The starting design is a nanobody (VHH) modelled against a bacterial GIY-YIG domain-containing protein, with all three CDR loops resting on a mostly helical patch. All structures and binding outcomes here are computational estimates, and none has been measured.

Target: MVAASKKTVAKPAAKTPREPAAKPAVKAPREKRHHHYVYVVELADQVWNEPRFRKANPDYRLGMPFVYVGMTGLDPDLRFDKHKAGIQSNRYVFDYGLRLLPQLYEVYNPMPYEAAREMEVELAIGLREAGYGVWQA

Starting design: EVQLVESGGGVVQPGGSLRLSCAASGLTSFLLIMAWYRQAAGIERELIASIVGRDRTNYVDSVKGRFTISRDNSENTMYLQMNSLRAEDTGLYYCAREIGFDRDFAYWGQGTLVTVSS

Modelled complex:
Amino acid sequence: MVAASKKTVAKPAAKTPREPAAKPAVKAPREKRHHHYVYVVELADQVWNEPRFRKANPDYRLGMPFVYVGMTGLDPDLRFDKHKAGIQSNRYVFDYGLRLLPQLYEVYNPMPYEAAREMEVELAIGLREAGYGVWQA
Amino acid sequence: EVQLVESGGGVVQPGGSLRLSCAASGLTSFLLIMAWYRQAAGIERELIASIVGRDRTNYVDSVKGRFTISRDNSENTMYLQMNSLRAEDTGLYYCAREIGFDRDFAYWGQGTLVTVSS
Repeated sequence: MVAASKKTVAKPAAKTPREPAAKPAVKAPREKRHHHYVYVVELADQVWNEPRFRKANPDYRLGMPFVYVGMTGLDPDLRFDKHKAGIQSNRYVFDYGLRLLPQLYEVYNPMPYEAAREMEVELAIGLREAGYGVWQA
Repeated sequence: EVQLVESGGGVVQPGGSLRLSCAASGLTSFLLIMAWYRQAAGIERELIASIVGRDRTNYVDSVKGRFTISRDNSENTMYLQMNSLRAEDTGLYYCAREIGFDRDFAYWGQGTLVTVSS
């Protein structure tokens, strides 16, 4: 097992956020509303003790992480906090959620609603394909 | 069972063009990141272009305006159109499918060699 290399992956630097000269909100996204986000939560290993979780993951590969994949109109950090507070929460995230895994999803965000719905499904499929144990919203 | 196979490499003169292809099989999700990496002799592989979702593309500065990444979802194939090639573009070109920018769980092709000679 590689020692936990928590080194930040050298993601291409996000372009410096443009600071509009005036404080007006950027013109409301009148034609394209990129206000939706996909996210991935790491779940504690104990989630594997849940029969429904195991049943949902017949192709799980030993040693791979367990995750929850969701979509939200909120900042993912806020959505995760709501999960952990029991507010409109998923039971597995409430009981087993450890942290967000931004390296698996931040490149996709933000998106229009329909794109985020599509990506949530695609991300869950891709993670299962890679051997993760996945619960999907 | 996911397999990525690159093709289209070859020898070309400076200023010339090549089109690389990456044929994917076994994928059950195709909207995740697909990317081209380049490896020059003695150097680690470096990301040069990526496509996310249906059409969102990114490029490193050294290839912007010269290279174009695209995909044909009907054939599960990604392309890299390379124009105005330079000697510095010589190297082994790999396609990859990644979940995010977490390369620990990427699928890789075997590479196709591009040589820009002279």

Numbering runs sequentially along each chain, without an antibody scheme. In CDR1, Leu31 lies against target Glu118 and Glu122, and Leu32 sits among target Tyr108, Glu122 and Leu123. Binder Arg54 and Arg97 form salt bridges with target Glu118 and Glu129, respectively. In CDR3, Ile99 meets target Leu127 and Phe101 covers target Val107.

The first candidate is L31V/Y107N. Besides its packing, binder Leu31 makes a backbone hydrogen bond to target Glu122, while Tyr107 in CDR3 grazes target Glu129 and Ala130. Due to these edits, the predicted interaction is severely undermined. No reliable pose emerges. The shorter, branched valine may fit poorly against the helix, but the two edits cannot be separated.

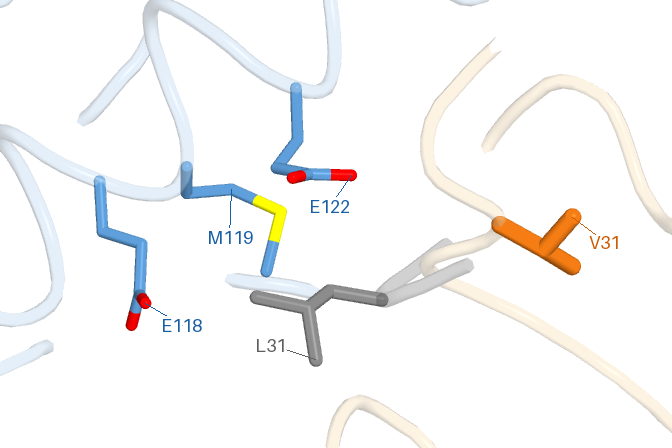
L31V laid onto the earlier pose near target Glu118, Met119 and Glu122, with the old side chain gray, the new one orange and target residues blue. Here and below, any dashes link polar atoms that lie close in one sampled model; only those that persist from model to model count as bonds in the text.

L32I/G53S/G100R changes the leucine beside target Tyr108, Glu122 and Leu123, along with two glycines. Gly53 brushes target Met119, and Gly100 skims target Gln103, Leu104, Val107 and Tyr108. In this binder, the combination sharply reduces predicted binding. The nanobody cannot be placed with confidence. Isoleucine branches closer to the backbone than leucine, and both glycines gain side chains, so any of the three could spoil a close fit.

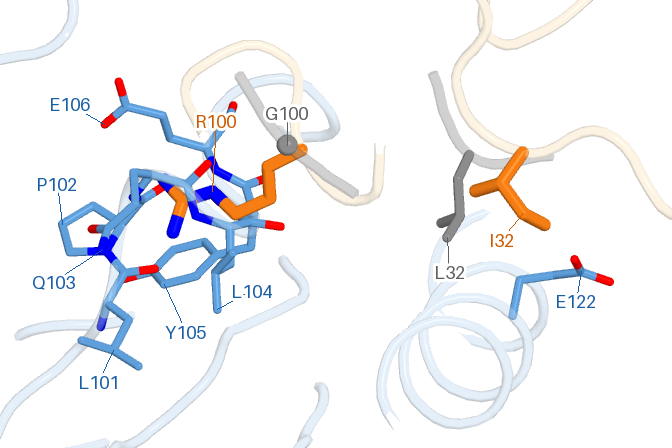
L32I and G100R laid onto the earlier pose, with target Gln103, Leu104 and Glu122.

T28K edits a CDR1 threonine that hydrogen-bonds to target Glu129 through both backbone and side chain. Next to the running best, the T28K variant is predicted to bind the target better, and it is carried forward. The pose shifts, and Lys28 keeps only the backbone bond. A positive charge near the glutamate plausibly helps, although no salt bridge appears.

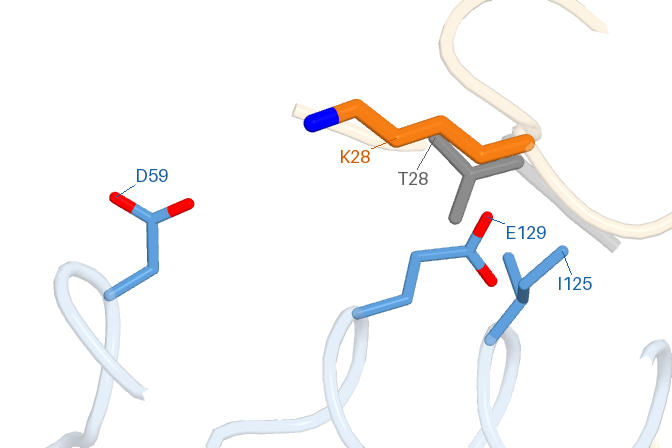
T28K, with the old binder laid onto the new pose, near target Asp59, Ile125 and Glu129.

N58F/D104E alters two peripheral residues: Asn58 in CDR2 grazes target Arg18, and Asp104 in CDR3 grazes target Thr8. With these edits, the modelled interaction is essentially undisturbed, and neither is kept. Phe58 brushes target Glu19, and Glu104 brushes target Lys7 and Thr8. As the pose adjusts, binder Ile99 reaches target Gly126, and the backbone bond to target Tyr108 passes from Ile99 to Gly100. The edited side chains probably touch too lightly to matter.

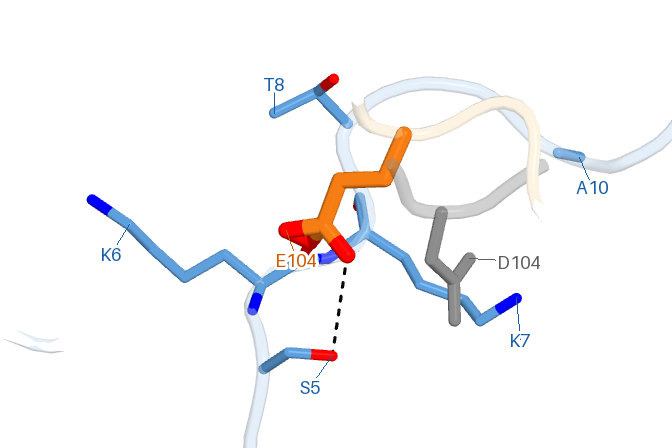
D104E beside target Lys6, Lys7 and Thr8.

The next candidate is S29R/N58Y/F101Y. In the running best, Ser29 rests on target Ile125, Asn58 grazes target Arg18, and Phe101 covers target Val107. In this binder, the three edits greatly reduce computed binding. Arg29 lies against target Glu122 and Ile125, while Tyr58 has no lasting partner. Tyr101 adds contact with target Glu106 and a backbone bond to target Gln103, and binder Tyr107 bonds to the backbone of target Glu129. These added contacts do not explain the loss, though a bulky residue at position 29 may displace CDR1.

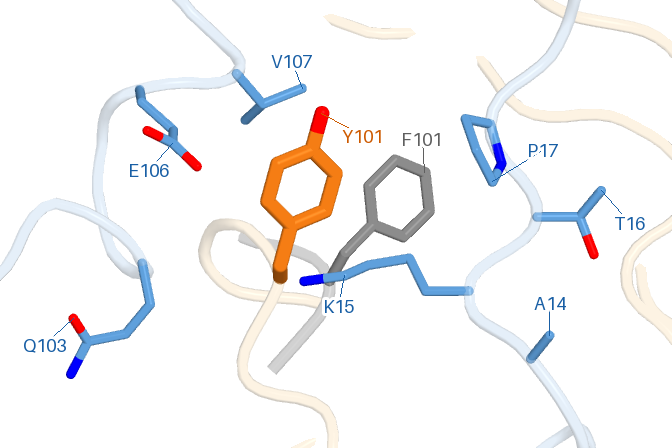
F101Y with target Gln103, Glu106 and Val107.

S29R/L31R/L32P rewrites the CDR1 stretch where Ser29 touches target Ile125 and the two leucines flank target Glu122. Next to the running best, this variant is expected to bind far worse. It yields no dependable pose. Both hydrophobic leucines are gone and proline restricts the backbone, so the loop probably loses its shape as well as its packing.

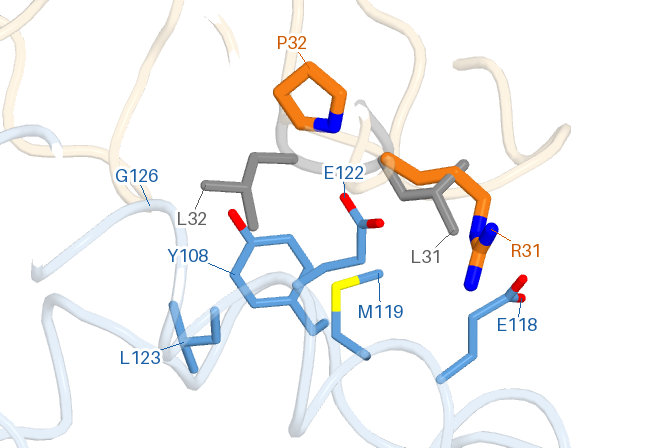
L31R and L32P laid onto the earlier pose, with target Tyr108, Glu118, Glu122 and Leu123.

R103P replaces a CDR3 arginine that only skims target Thr8 and Lys11. With R103P, the predicted interaction is about the same, and the running best stands. Pro103 makes no persistent contact, and binder Asp102 leaves target Gln103 as the pose moves. Neither the arginine nor that neighboring contact seems to contribute much.

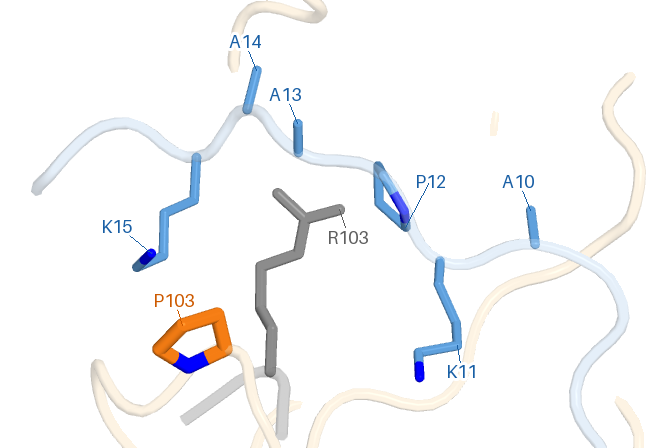
R103P near target Ala10, Lys11 and Pro12.

R54S/G100S/F101I edits the arginine paired with target Glu118, the glycine near target Leu104 and the phenylalanine on target Val107. In this binder, the set strongly reduces modelled binding. Ser54 loses the salt bridge, Ile101 only grazes target Gln103, and binder Asp102 leaves that same residue. Ser100 does settle on target Leu104, and Ile99 on target Gly126, but these gains apparently cannot replace a charge pair and an aromatic contact.

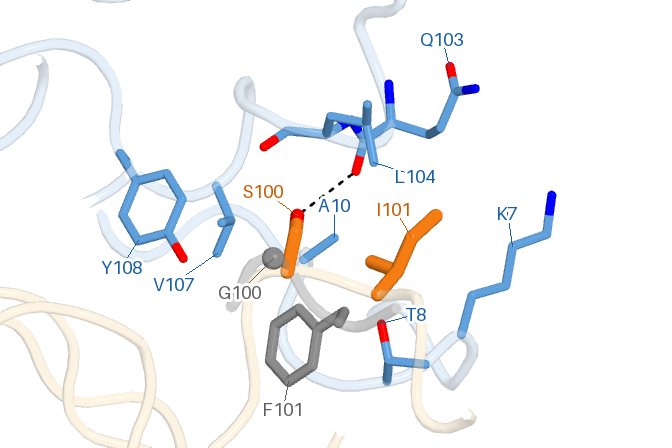
G100S and F101I, with the old binder laid onto the new pose, near target Gln103, Leu104, Val107 and Tyr108.

L32G/G53N/F105Y changes Leu32 in its site by target Tyr108 and Leu123, Gly53 near target Met119, and Phe105 on target Met64. Next to the running best, the variant binds far worse in the prediction. No trustworthy pose is available. Removing the leucine side chain is a likely cause, since glycine leaves the site empty, but the other edits may contribute.

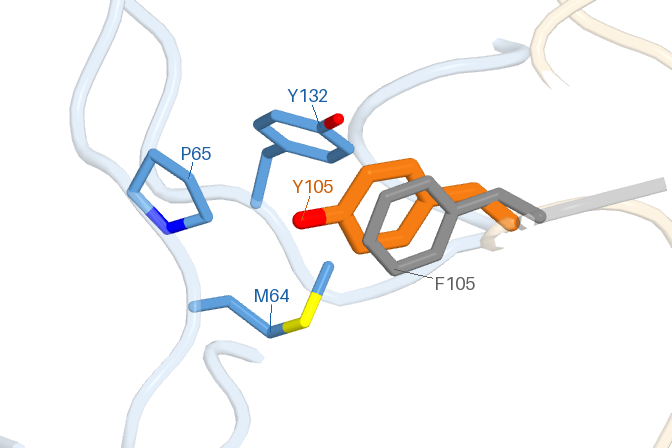
F105Y with target Met64, Pro65 and Tyr132.

F30R/R103P/F105L spans two loops. Phe30 bonds to target Glu122 through its backbone, Arg103 skims target Thr8 and Lys11, and Phe105 rests on target Met64. Due to these edits, the predicted interaction is reinforced, and all three join T28K in the running best. Arg30 keeps the backbone bond, Pro103 has no steady partner, and Leu105 lies against target Tyr132. In the shifted pose, Ser29 bonds to target Glu129, Ile99 reaches target Gly126, and Gly100 takes over the bond to target Tyr108. Since R103P alone changes little, the gain may come from added positive charge near an acidic helix, from the fit of Leu105, or from both.

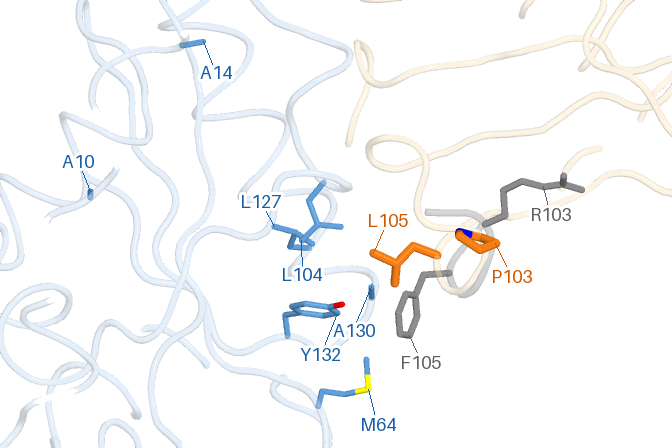
R103P and F105L with target Met64, Leu104, Leu127 and Tyr132.

S29P/L32R/I33L returns to CDR1. Ser29 now holds target Glu129 through backbone and side chain, Leu32 occupies its usual site, and Ile33 touches target Val107 and Tyr108. In this binder, the edits reduce expected binding drastically. The model finds no convincing placement. Arginine would put a charge in a largely hydrophobic site, and proline lacks a backbone NH to donate, so either could be responsible.

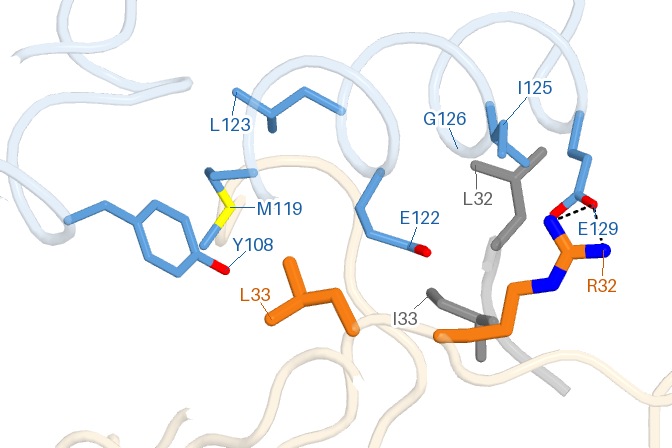
L32R and I33L with target Tyr108, Met119, Glu122 and Leu123.

R54Q/R56S removes two CDR2 arginines. Arg54 pairs with target Glu118, while Arg56 lies on target Tyr108 and bonds to the backbone of target Val107 and Tyr108. Next to the running best, the variant is predicted to bind worse, though the drop is not among the severe ones. Neither Gln54 nor Ser56 stays in contact. The shorter, neutral side chains probably lack the reach and charge that made this loop a useful support.

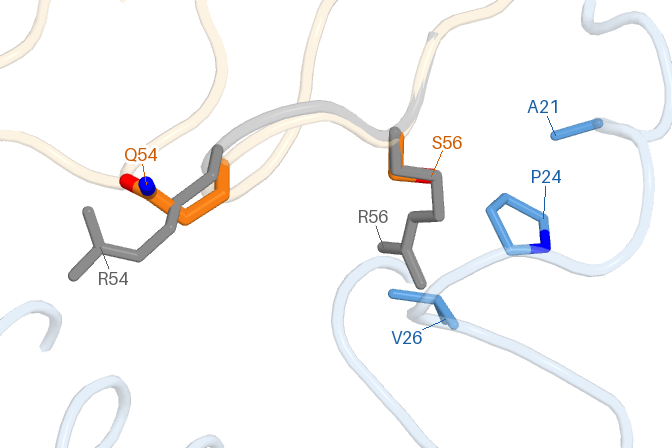
R54Q and R56S, with the old binder laid onto the new pose, near target Ala21, Pro24 and Val26.

L32F changes only the leucine nestled among target Tyr108, Glu122 and Leu123. Due to L32F, the computed interaction is badly undermined. Phe32 merely brushes target Tyr108. Binder Leu31 loses its backbone bond to target Glu122, and Ser29 trades its bonds to target Glu129 for one to that same Glu122. The ring appears too large for the site and seems to push the loop out of position, so hydrophobicity alone is not enough here.

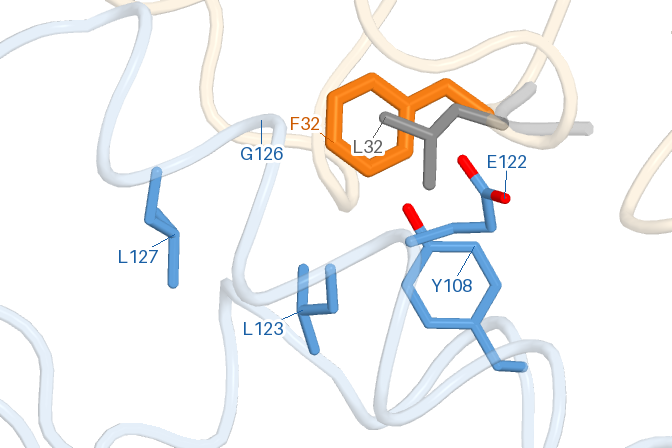
L32F, with the old binder laid onto the new pose, near target Tyr108, Glu122, Leu123 and Gly126.

L31K/L32H replaces both CDR1 leucines, which together cover target Tyr108, Glu118, Glu122 and Leu123. In this binder, the pair reduces predicted binding by a wide margin. No pose is credible. Lysine might seem suited to the nearby glutamates, but any benefit is probably outweighed by lost packing and a polar ring at position 32.

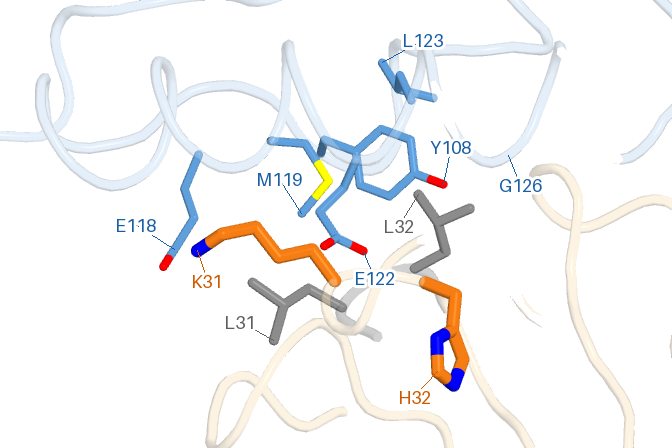
L31K and L32H laid onto the earlier pose, with target Tyr108, Glu118, Glu122 and Leu123.

S29K edits the serine hydrogen-bonded to target Glu129. Next to the running best, the S29K variant is modelled to bind far worse. Lys29 lies against target Glu122 instead, and neither it nor binder Lys28 retains a bond to target Glu129. Despite its complementary charge, the long side chain likely keeps the CDR1 backbone from approaching that end of the helix.

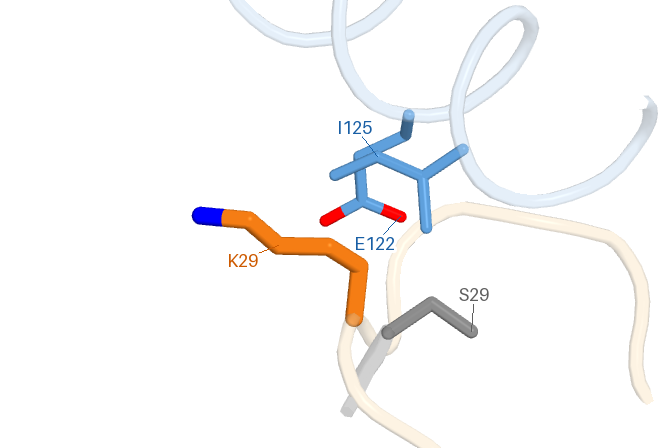
S29K, with the old binder laid onto the new pose, near target Glu122 and Ile125.

S29A/E98M changes the same serine at target Glu129, together with Glu98 in CDR3, which grazes target Tyr108. Due to these edits, the predicted interaction is reinforced, and both are kept. Ala29 retains the backbone bond to target Glu129 and fits against target Ile125, while Met98 still only grazes target Tyr108. Binder Val52 replaces Ile33 on target Val107, the bond to target Tyr108 returns from Gly100 to Ile99, and Phe101 loses a backbone bond to target Gln103. Alanine may suit the tight space, and removing a negative charge may help against an acidic surface, but neither edit is tested alone.

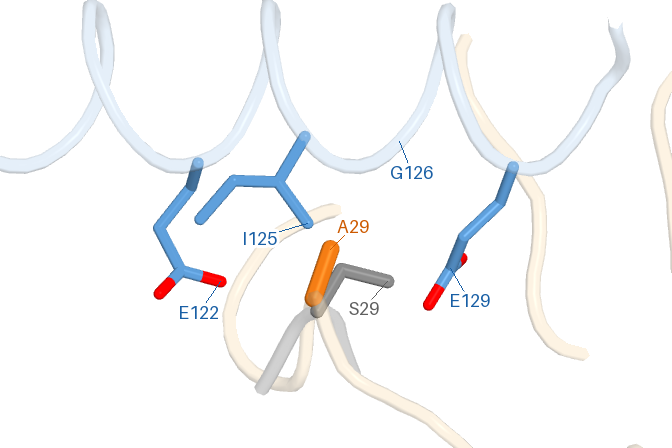
S29A with target Glu122, Ile125, Gly126 and Glu129.

The best design overall carries T28K/S29A/F30R/E98M/R103P/F105L. It is predicted to bind far better than the start, with a confidently modelled interface.

Final design: EVQLVESGGGVVQPGGSLRLSCAASGLKARLLIMAWYRQAAGIERELIASIVGRDRTNYVDSVKGRFTISRDNSENTMYLQMNSLRAEDTGLYYCARMIGFDPDLAYWGQGTLVTVSS

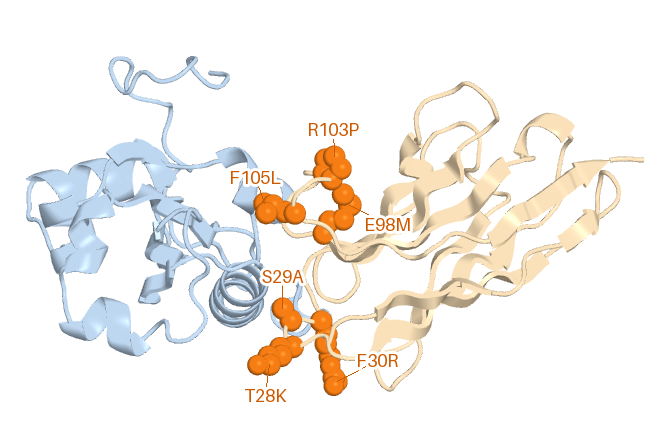
The whole final complex, with the target pale blue, the binder pale orange and the side chains that differ from the start as orange spheres.

Against this target, the predictions favor a CDR1 that lies close along the helix bearing target Glu118, Glu122 and Glu129. The binder backbone does much of the hydrogen bonding, from positions 28 and 29 to target Glu129 and from positions 30 and 31 to target Glu122. Binder position 32 is best left as leucine, since every candidate that changes it fares far worse, including phenylalanine alone. Position 29 favors a small residue such as alanine or serine. Leu31 also looks worth keeping, although it is only ever edited alongside other residues.

Positive charge is favored in particular places on the binder: Lys28 near target Glu129, Arg54 and Arg97 in their salt bridges, Arg56 at the target backbone, and possibly Arg30. Nonpolar side chains at binder positions 33, 52, 99, 101 and 105 cover target Val107, Tyr108, Leu127 and Tyr132, while binder positions 58, 103 and 104 appear more tolerant. The predictions argue against long side chains at 29, a different size or polarity at 32, and removal of the CDR2 arginines. They also suggest caution in replacing binder Gly53, Gly100 or Phe101, though that evidence comes only from combined edits.